The site on this PepSY domain-containing protein from Pseudomonadota posed a mixed chemical problem. It combined the edge of a β-strand, whose backbone needed hydrogen-bonding partners, with a helix on which nonpolar side chains lay among acidic and basic ones. A binder had to cover the nonpolar surface while accommodating the polar groups around it. All structures and binding effects described here were computed, and none was measured.

Target sequence: MALAAVWAAASGLAGFLSLQTANAATPATRNCTMDAIKQSICIYEAILADVDKNYPMRGGGGIGRIVQNSTTSYSIYILQEEREDVRKYTVQVDPKGKVTILSVTEETITH

Starting design, a 71-residue minibinder: EEVLKIKKLKKPGDYYPILDKAKELSEKGNYNLLSIEILYSKKDGKPDAVVFYFYSDSGKPKIYRFKIKQQ

The two are predicted to dock like this:
């Protein structure tokens, strides 16, 4: 039923592959690997941790979705009763696989 | 019918089992994760399903849907 997201995938693939090759280093121990599979999941984990720390979820809310916009930009959609709060994260992954959040912007989508 | 068993989904830390499933699916198919969407029931507001959106090396989307059951 939800097939509308196809075009967004093409943009993310090209940018993500370029980042992957530029950051191929040999760290001794990793929290995240440099391959595309573990890197995006580690970024999602870091975003969830930031939301837990810095966004007090109040009043019956829940996470609606988390989306990769590009290799360095990710959004988390937090559902509330009559609105949806979106936190847009700009991230950086160093050669050791450490995720750093460079900025966060918030916006609200009302019903 | 594929089912994902989850104890609770109240705080951000409760969503990590969903990420564990995404990791499993990604590794089996060698897919990149594009997004995770959680669907909530309109009748009682509880989580009802999760949809994983992946993309492959060929650029084709791969979508997995699981019904959520709370333990």

In the starting model, the binder's second strand paired with the target strand through backbone hydrogen bonds from L34, I36 and I38 to target Q68, I66 and G64, respectively. The binder's first helix lay against the target helix, with P12, Y16 and L19 gathered around target L48, while binder Y15 and Y40 reached target I63. Every substitution below was made in the binder, on the best design so far.

A22D/L34F/E37M was predicted to be strongly deleterious. The design could not be placed reliably on the target, so its new contacts were unknown. A22, in the first helix, had sat at the edge of target I41, while L34 and E37, in the pairing strand, had engaged target Y44, Q68 and R65. A carboxylate beside an isoleucine was a plausible liability, but the substitutions could not be separated. The starting design was retained.

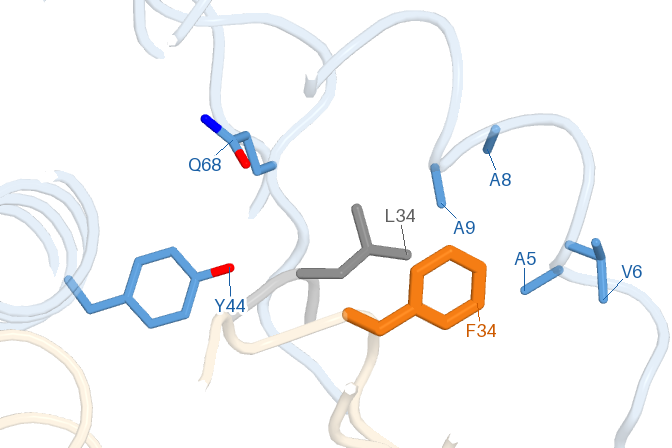
L34F overlaid on the earlier pose near target Y44 and Q68, with the old side chain in gray, the new one in orange and target residues in blue. Here and below, any dashes link polar atoms that lie close in one sampled model; a bond that most other predictions lack is treated as absent in the text.

With N32F, the modelled interaction became stronger. N32, in the second strand, had only grazed target A36 and I37, whereas the phenylalanine rested against target S40 and Q68. The larger, nonpolar ring probably covered surface that the asparagine had left open. Elsewhere, binder Y15 gained contact with target L48 and binder I38 with target I63, although binder Y16 lost its hydrogen bond to the backbone of target E45. N32F was carried forward.

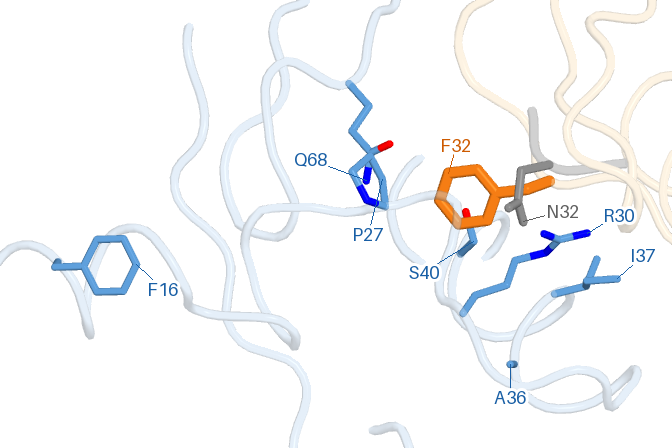
N32F with target A36, I37, S40 and Q68.

K46R was predicted to be neutral. Neither side chain at this loop position made a lasting contact with the target, and the exchange preserved the positive charge. It was not adopted.

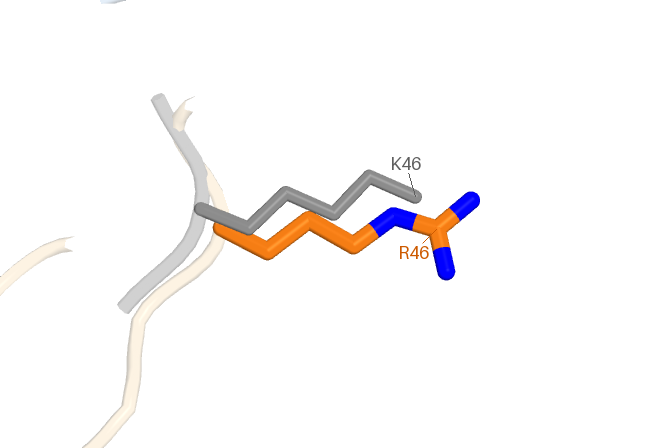
K46R, with no target residue close enough to be drawn.

Y15R/F32D/E37Q scored far below the N32F design, and no dependable complex emerged. It removed the helix tyrosine that had contacted target L48 and I63, the ring beside target S40 and Q68, and the glutamate beside target R65. Replacing aromatic interface residues with charged ones probably cost nonpolar contact, although no single substitution could be blamed.

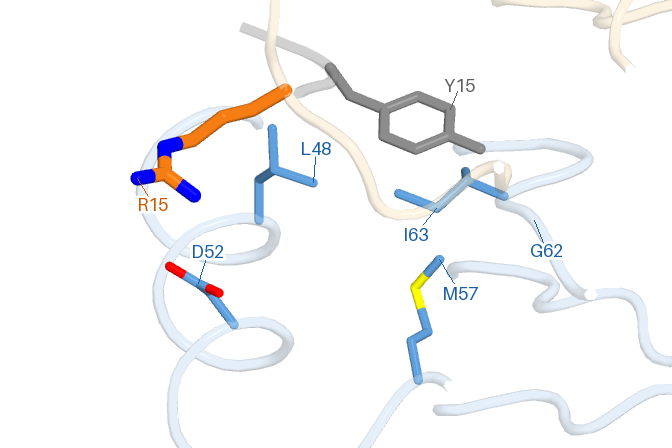
Y15R overlaid on the earlier pose near target L48, M57 and I63.

Predicted affinity was also much lower with Y15E alone. The tyrosine had both lain against target L48 and I63 and hydrogen-bonded to the I63 backbone, and the shorter glutamate did neither. The binder moved, leaving E15 near the like-charged target E45 and drawing binder P12 away from target V51 and M57. This suggested that the tyrosine helped to anchor that end of the helix.

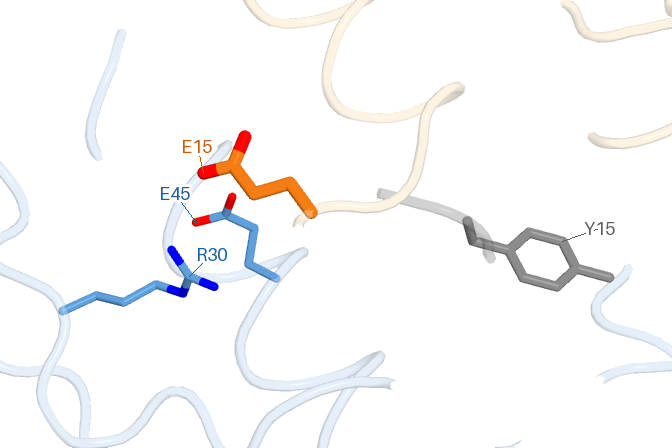
Y15E with target R30 and E45, the old binder overlaid on the new pose.

A22L/S26F/L34Y was predicted to be severely damaging. Both helix positions gained contact: L22 met target I41 and Y44, and F26 met target I37, S40 and I41, where alanine and serine had scarcely reached the surface. However, the binder settled differently. Position 34 kept its pairing with target Q68 but lost its backbone hydrogen bond to target Y44, while binder Y16 left target L48 and binder S35 left target V67. The added bulk may have displaced the binder, trading established contacts for local ones.

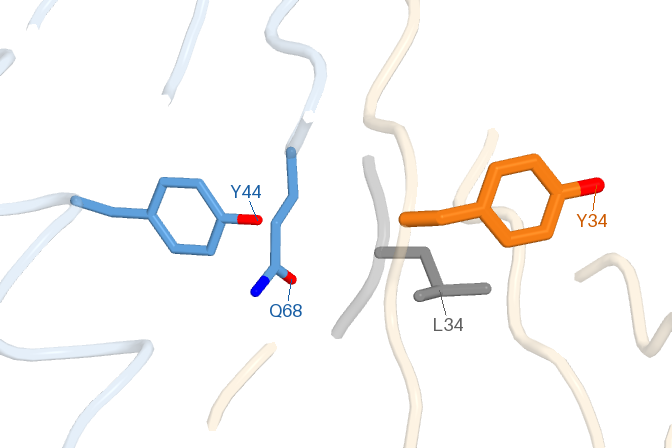
L34Y with target Y44 and Q68.

The modelled interaction became much weaker with L9F/Y15E/Y55F. F9, in a loop, lost the leucine's marginal contact with target G61, and F55, in the third strand, only brushed target L3. E15 touched target L48 but again lacked the tyrosine's interactions with target I63, and binder P12, Y16 and L19 each lost contact with part of the target helix. Y15E had been damaging alone and could have accounted for this result. Since it was not seen near target E45 here, loss of the tyrosine was a more consistent explanation than charge repulsion.

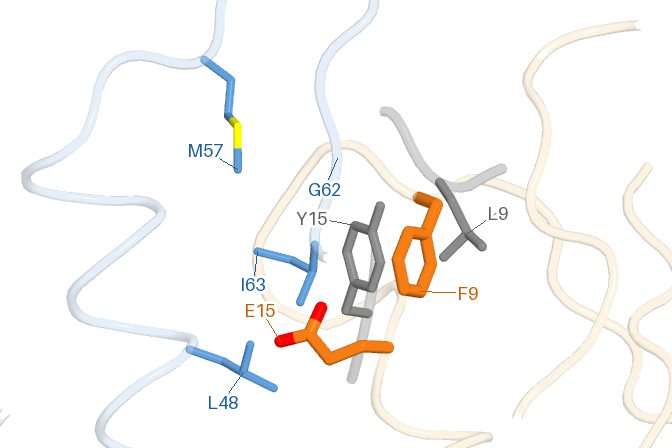
Y15E and L9F with target L48, M57, G62 and I63.

L9V/I36F/E37F likewise scored far below the best design so far. V9 made no steady contact, but the strand looked intact: F36 kept the backbone bond to target I66 and added side-chain contact with it, and F37 lay against target R65 as the glutamate had. Binder Y16 regained its bond to the target E45 backbone, while binder Y15 lost target L48. Removing an acidic neighbor of target R65 may have mattered, but the contacts did not explain so large a decline.

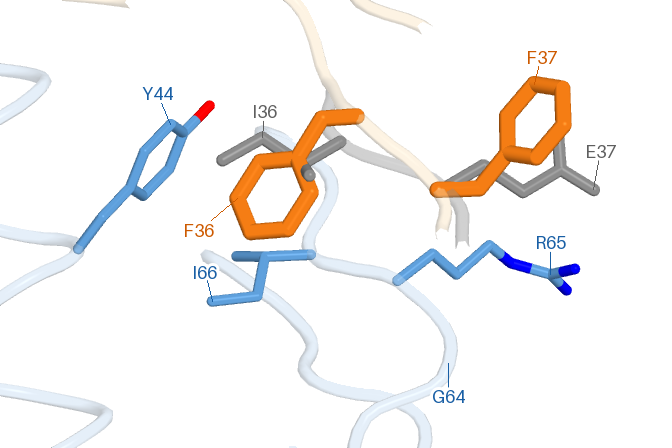
I36F and E37F with target Y44, R65 and I66.

G13L/K23E/S26A, all in the first helix, was predicted to be beneficial. L13 lay against target A49 and D52, where glycine had offered almost no surface. K23 had formed a salt bridge with target E45; E23 instead paired with target R30 and K38 while staying in contact with target I41. A26 remained at the margin of target I37. Binder D20 and E27 also formed salt bridges, to target R30 and K38 respectively, and binder Y16 recovered its bond to the target E45 backbone.

An acidic helix face thus met a basic target patch, and leucine and alanine both favor helices more than the residues they replaced. Any of these effects could have contributed. All three substitutions joined N32F in the best design so far.

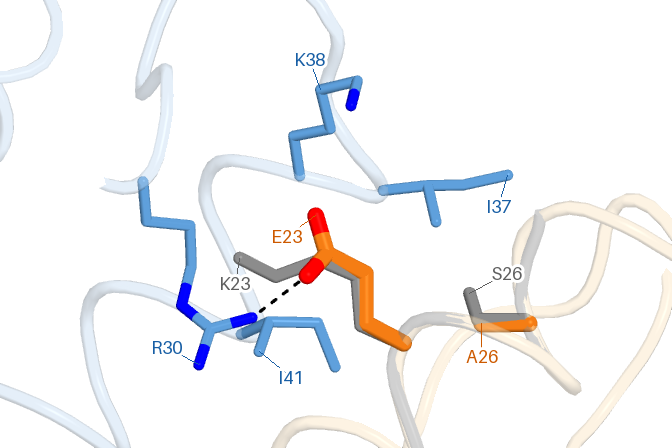
K23E and S26A with target R30, I37, K38 and I41, the old binder overlaid on the new pose.

E23Q left predicted affinity essentially unchanged. Glutamine gave up the salt bridges to target R30 and K38 but hydrogen-bonded to R30 and kept contact with target I41. A negative charge therefore seemed dispensable at this position, perhaps because binder D20 and E27 still faced the basic patch. E23 was retained.

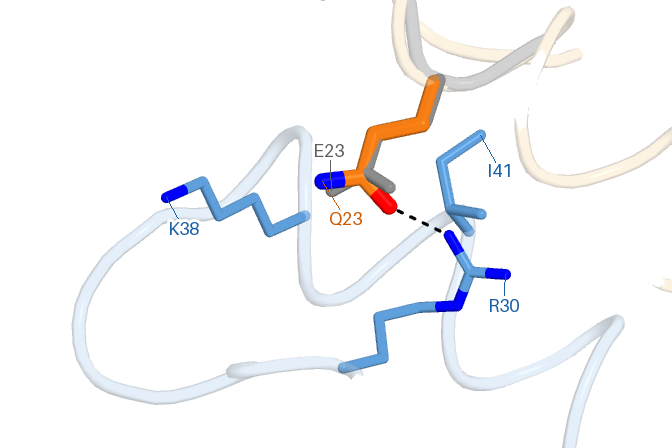
E23Q with target R30, K38 and I41.

E23D was predicted to be tolerated, with no clear gain. Despite its shorter reach, aspartate kept the salt bridges to target R30 and K38 and the contact with target I41. Binder L19 exchanged target L48 for I41, and binder F32 moved from target I37 to S40 and Q68. Position 23 evidently accepted some variation in length as well as charge, and the glutamate again stayed.

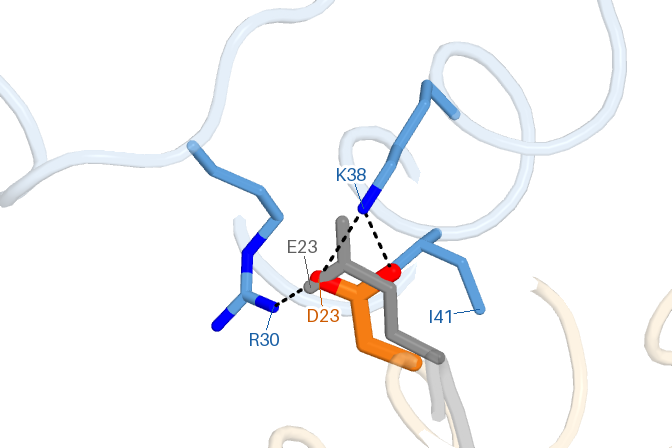
E23D with target R30, K38 and I41.

L13F weakened the modelled interaction. Leucine had fitted against target A49 and D52, but phenylalanine only skimmed D52. The binder shifted, and its neighboring P12 lost target L48, V51 and D52. New contacts from binder L19 to target I41 and from binder I36 to target Y44 did not appear to compensate. The rigid ring probably suited this spot less well than a branched aliphatic chain.

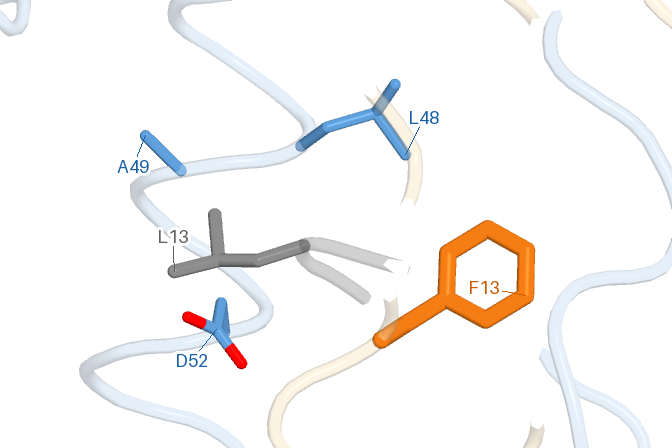
L13F with target L48, A49 and D52.

E27F was predicted to be deleterious. Near the far end of the helix, the glutamate had lain along target K38 and formed a salt bridge with it, whereas the ring made only glancing contact with target I37. Binder Y15 gained a hydrogen bond to the target A49 backbone, but binder P12 lost target L48, V51 and M57. The charge pair may have helped to hold the whole helix in position.

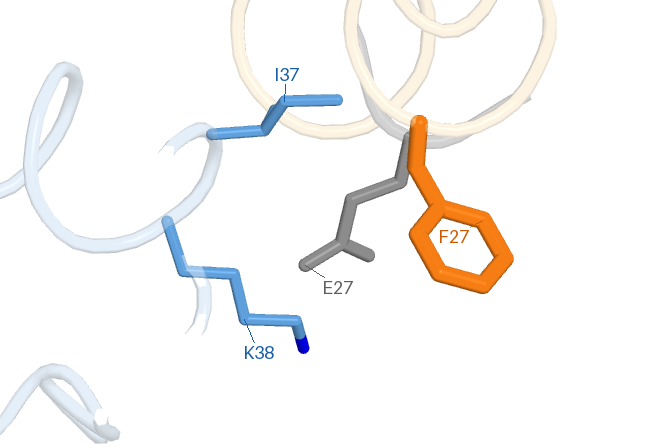
E27F with target I37 and K38.

For L13P/L19F/A22D, predicted affinity was far lower, and the binding arrangement was too uncertain to yield contacts. Proline replaced the leucine beside target A49 and D52 and could have distorted the helix. F19 added bulk where leucine had fitted among target Y44, E45 and L48, and D22 again introduced charge beside target I41. Each was a possible cause, and none was isolated.

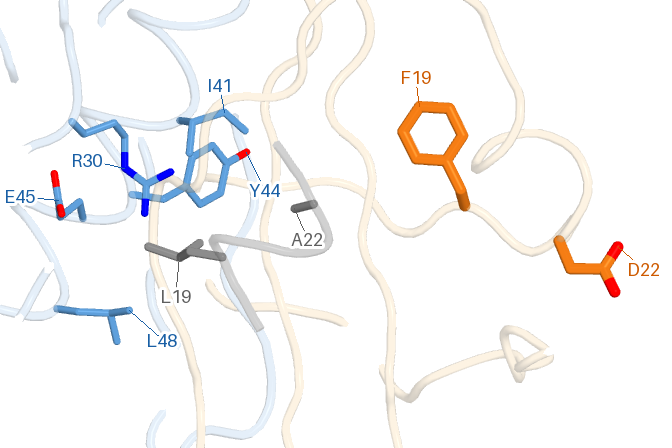
L19F and A22D overlaid on the earlier pose near target I41, Y44, E45 and L48.

I36V scored level with the best design so far. Valine preserved the backbone hydrogen bond to target I66 and also touched that residue. Both side chains are β-branched and well suited to a strand, which probably explained the tolerance. I36 was kept.

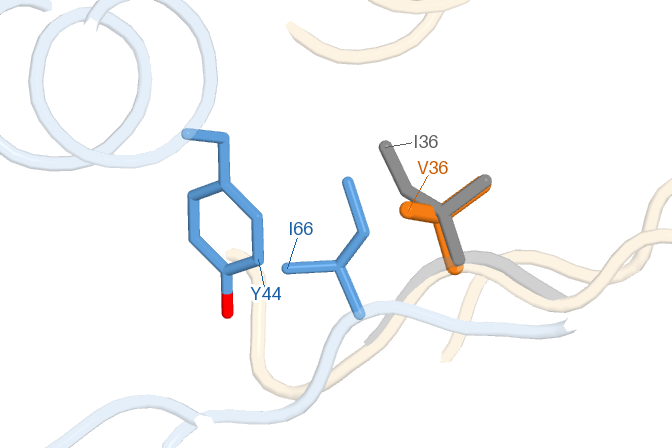
I36V with target Y44 and I66.

A22I was predicted to be highly damaging. Isoleucine made fuller contact with target I41 than alanine had, and binder Y16, A26 and I36 gained interactions with target E45, I37 and Y44, respectively. Yet binder P12 lost target L48, V51 and M57. A larger side chain here may have acted as a wedge between the helices. Consistent with this, every design that enlarged position 22 had fared much worse, although only this one isolated the change.

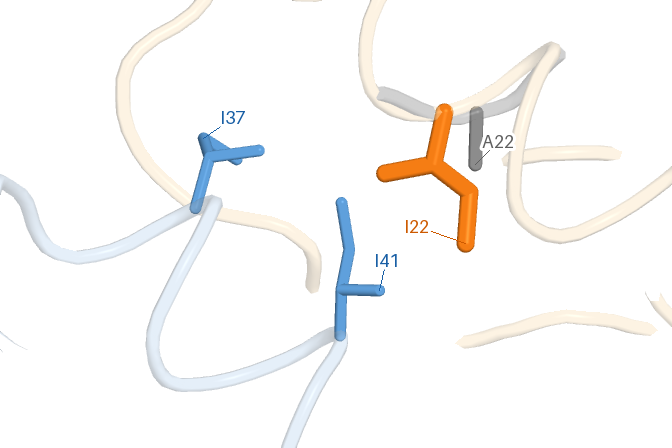
A22I with target I37 and I41, the old binder overlaid on the new pose.

L34Y/K46R/S56T was predicted to be neutral and was not adopted. Y34 kept the leucine's backbone hydrogen bonds to target Y44 and Q68, while R46 in the loop and T56 in the third strand stayed clear of the target. Binder F32 moved from target I37 to S40 and Q68, and the backbone bond from binder L33 switched from target Y44 to S40. Because position 34 bound through its backbone, its side chain apparently had some freedom. This suggested that the earlier decline with A22L/S26F/L34Y arose mainly in the helix.

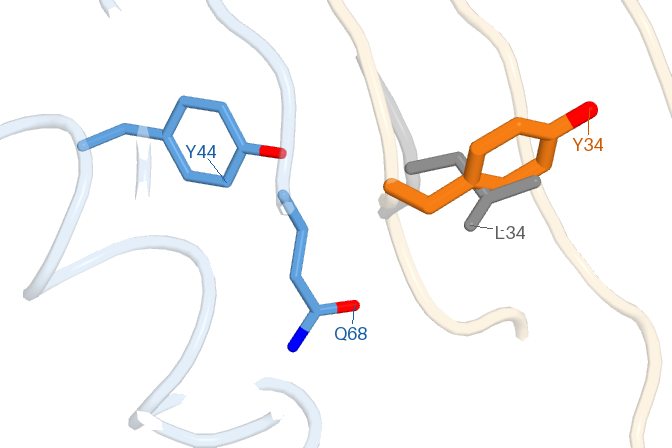
L34Y with target Y44 and Q68.

The best design overall carried G13L/K23E/S26A/N32F. Its predicted affinity was far higher than that of the starting design, and its interface was modelled with confidence, with binder F32 resting against target A36 and I37.

Final design: EEVLKIKKLKKPLDYYPILDKAEELAEKGNYFLLSIEILYSKKDGKPDAVVFYFYSDSGKPKIYRFKIKQQ

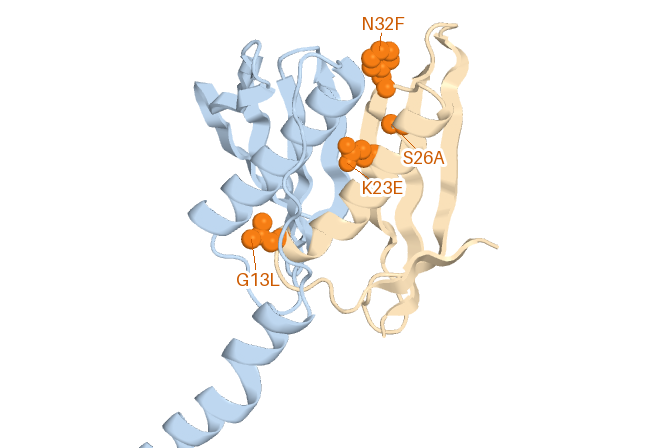
The final complex, with the target in pale blue, the binder in pale orange and the side chains that differ from the start as orange spheres.

Overall, the predictions favored a binder strand paired with target G64, I66 and Q68, flanked by an aromatic residue at binder position 32 and by binder Y40 against target G62, I63 and L79. Isoleucine or valine suited binder position 36, and leucine or tyrosine position 34. On the binder helix, they favored P12, Y16 and L19 around target L48, tyrosine at 15 to reach target I63, leucine at 13 and a small residue at 22. Acidic side chains at binder positions 20 and 27 complemented target R30 and K38, while position 23 accepted glutamate, aspartate or glutamine. The changes to avoid were glutamate at 15, phenylalanine at 13 or 27, and added bulk at 22. Each of these disturbed the seating of binder P12, a loss that new contacts elsewhere did not offset in the models.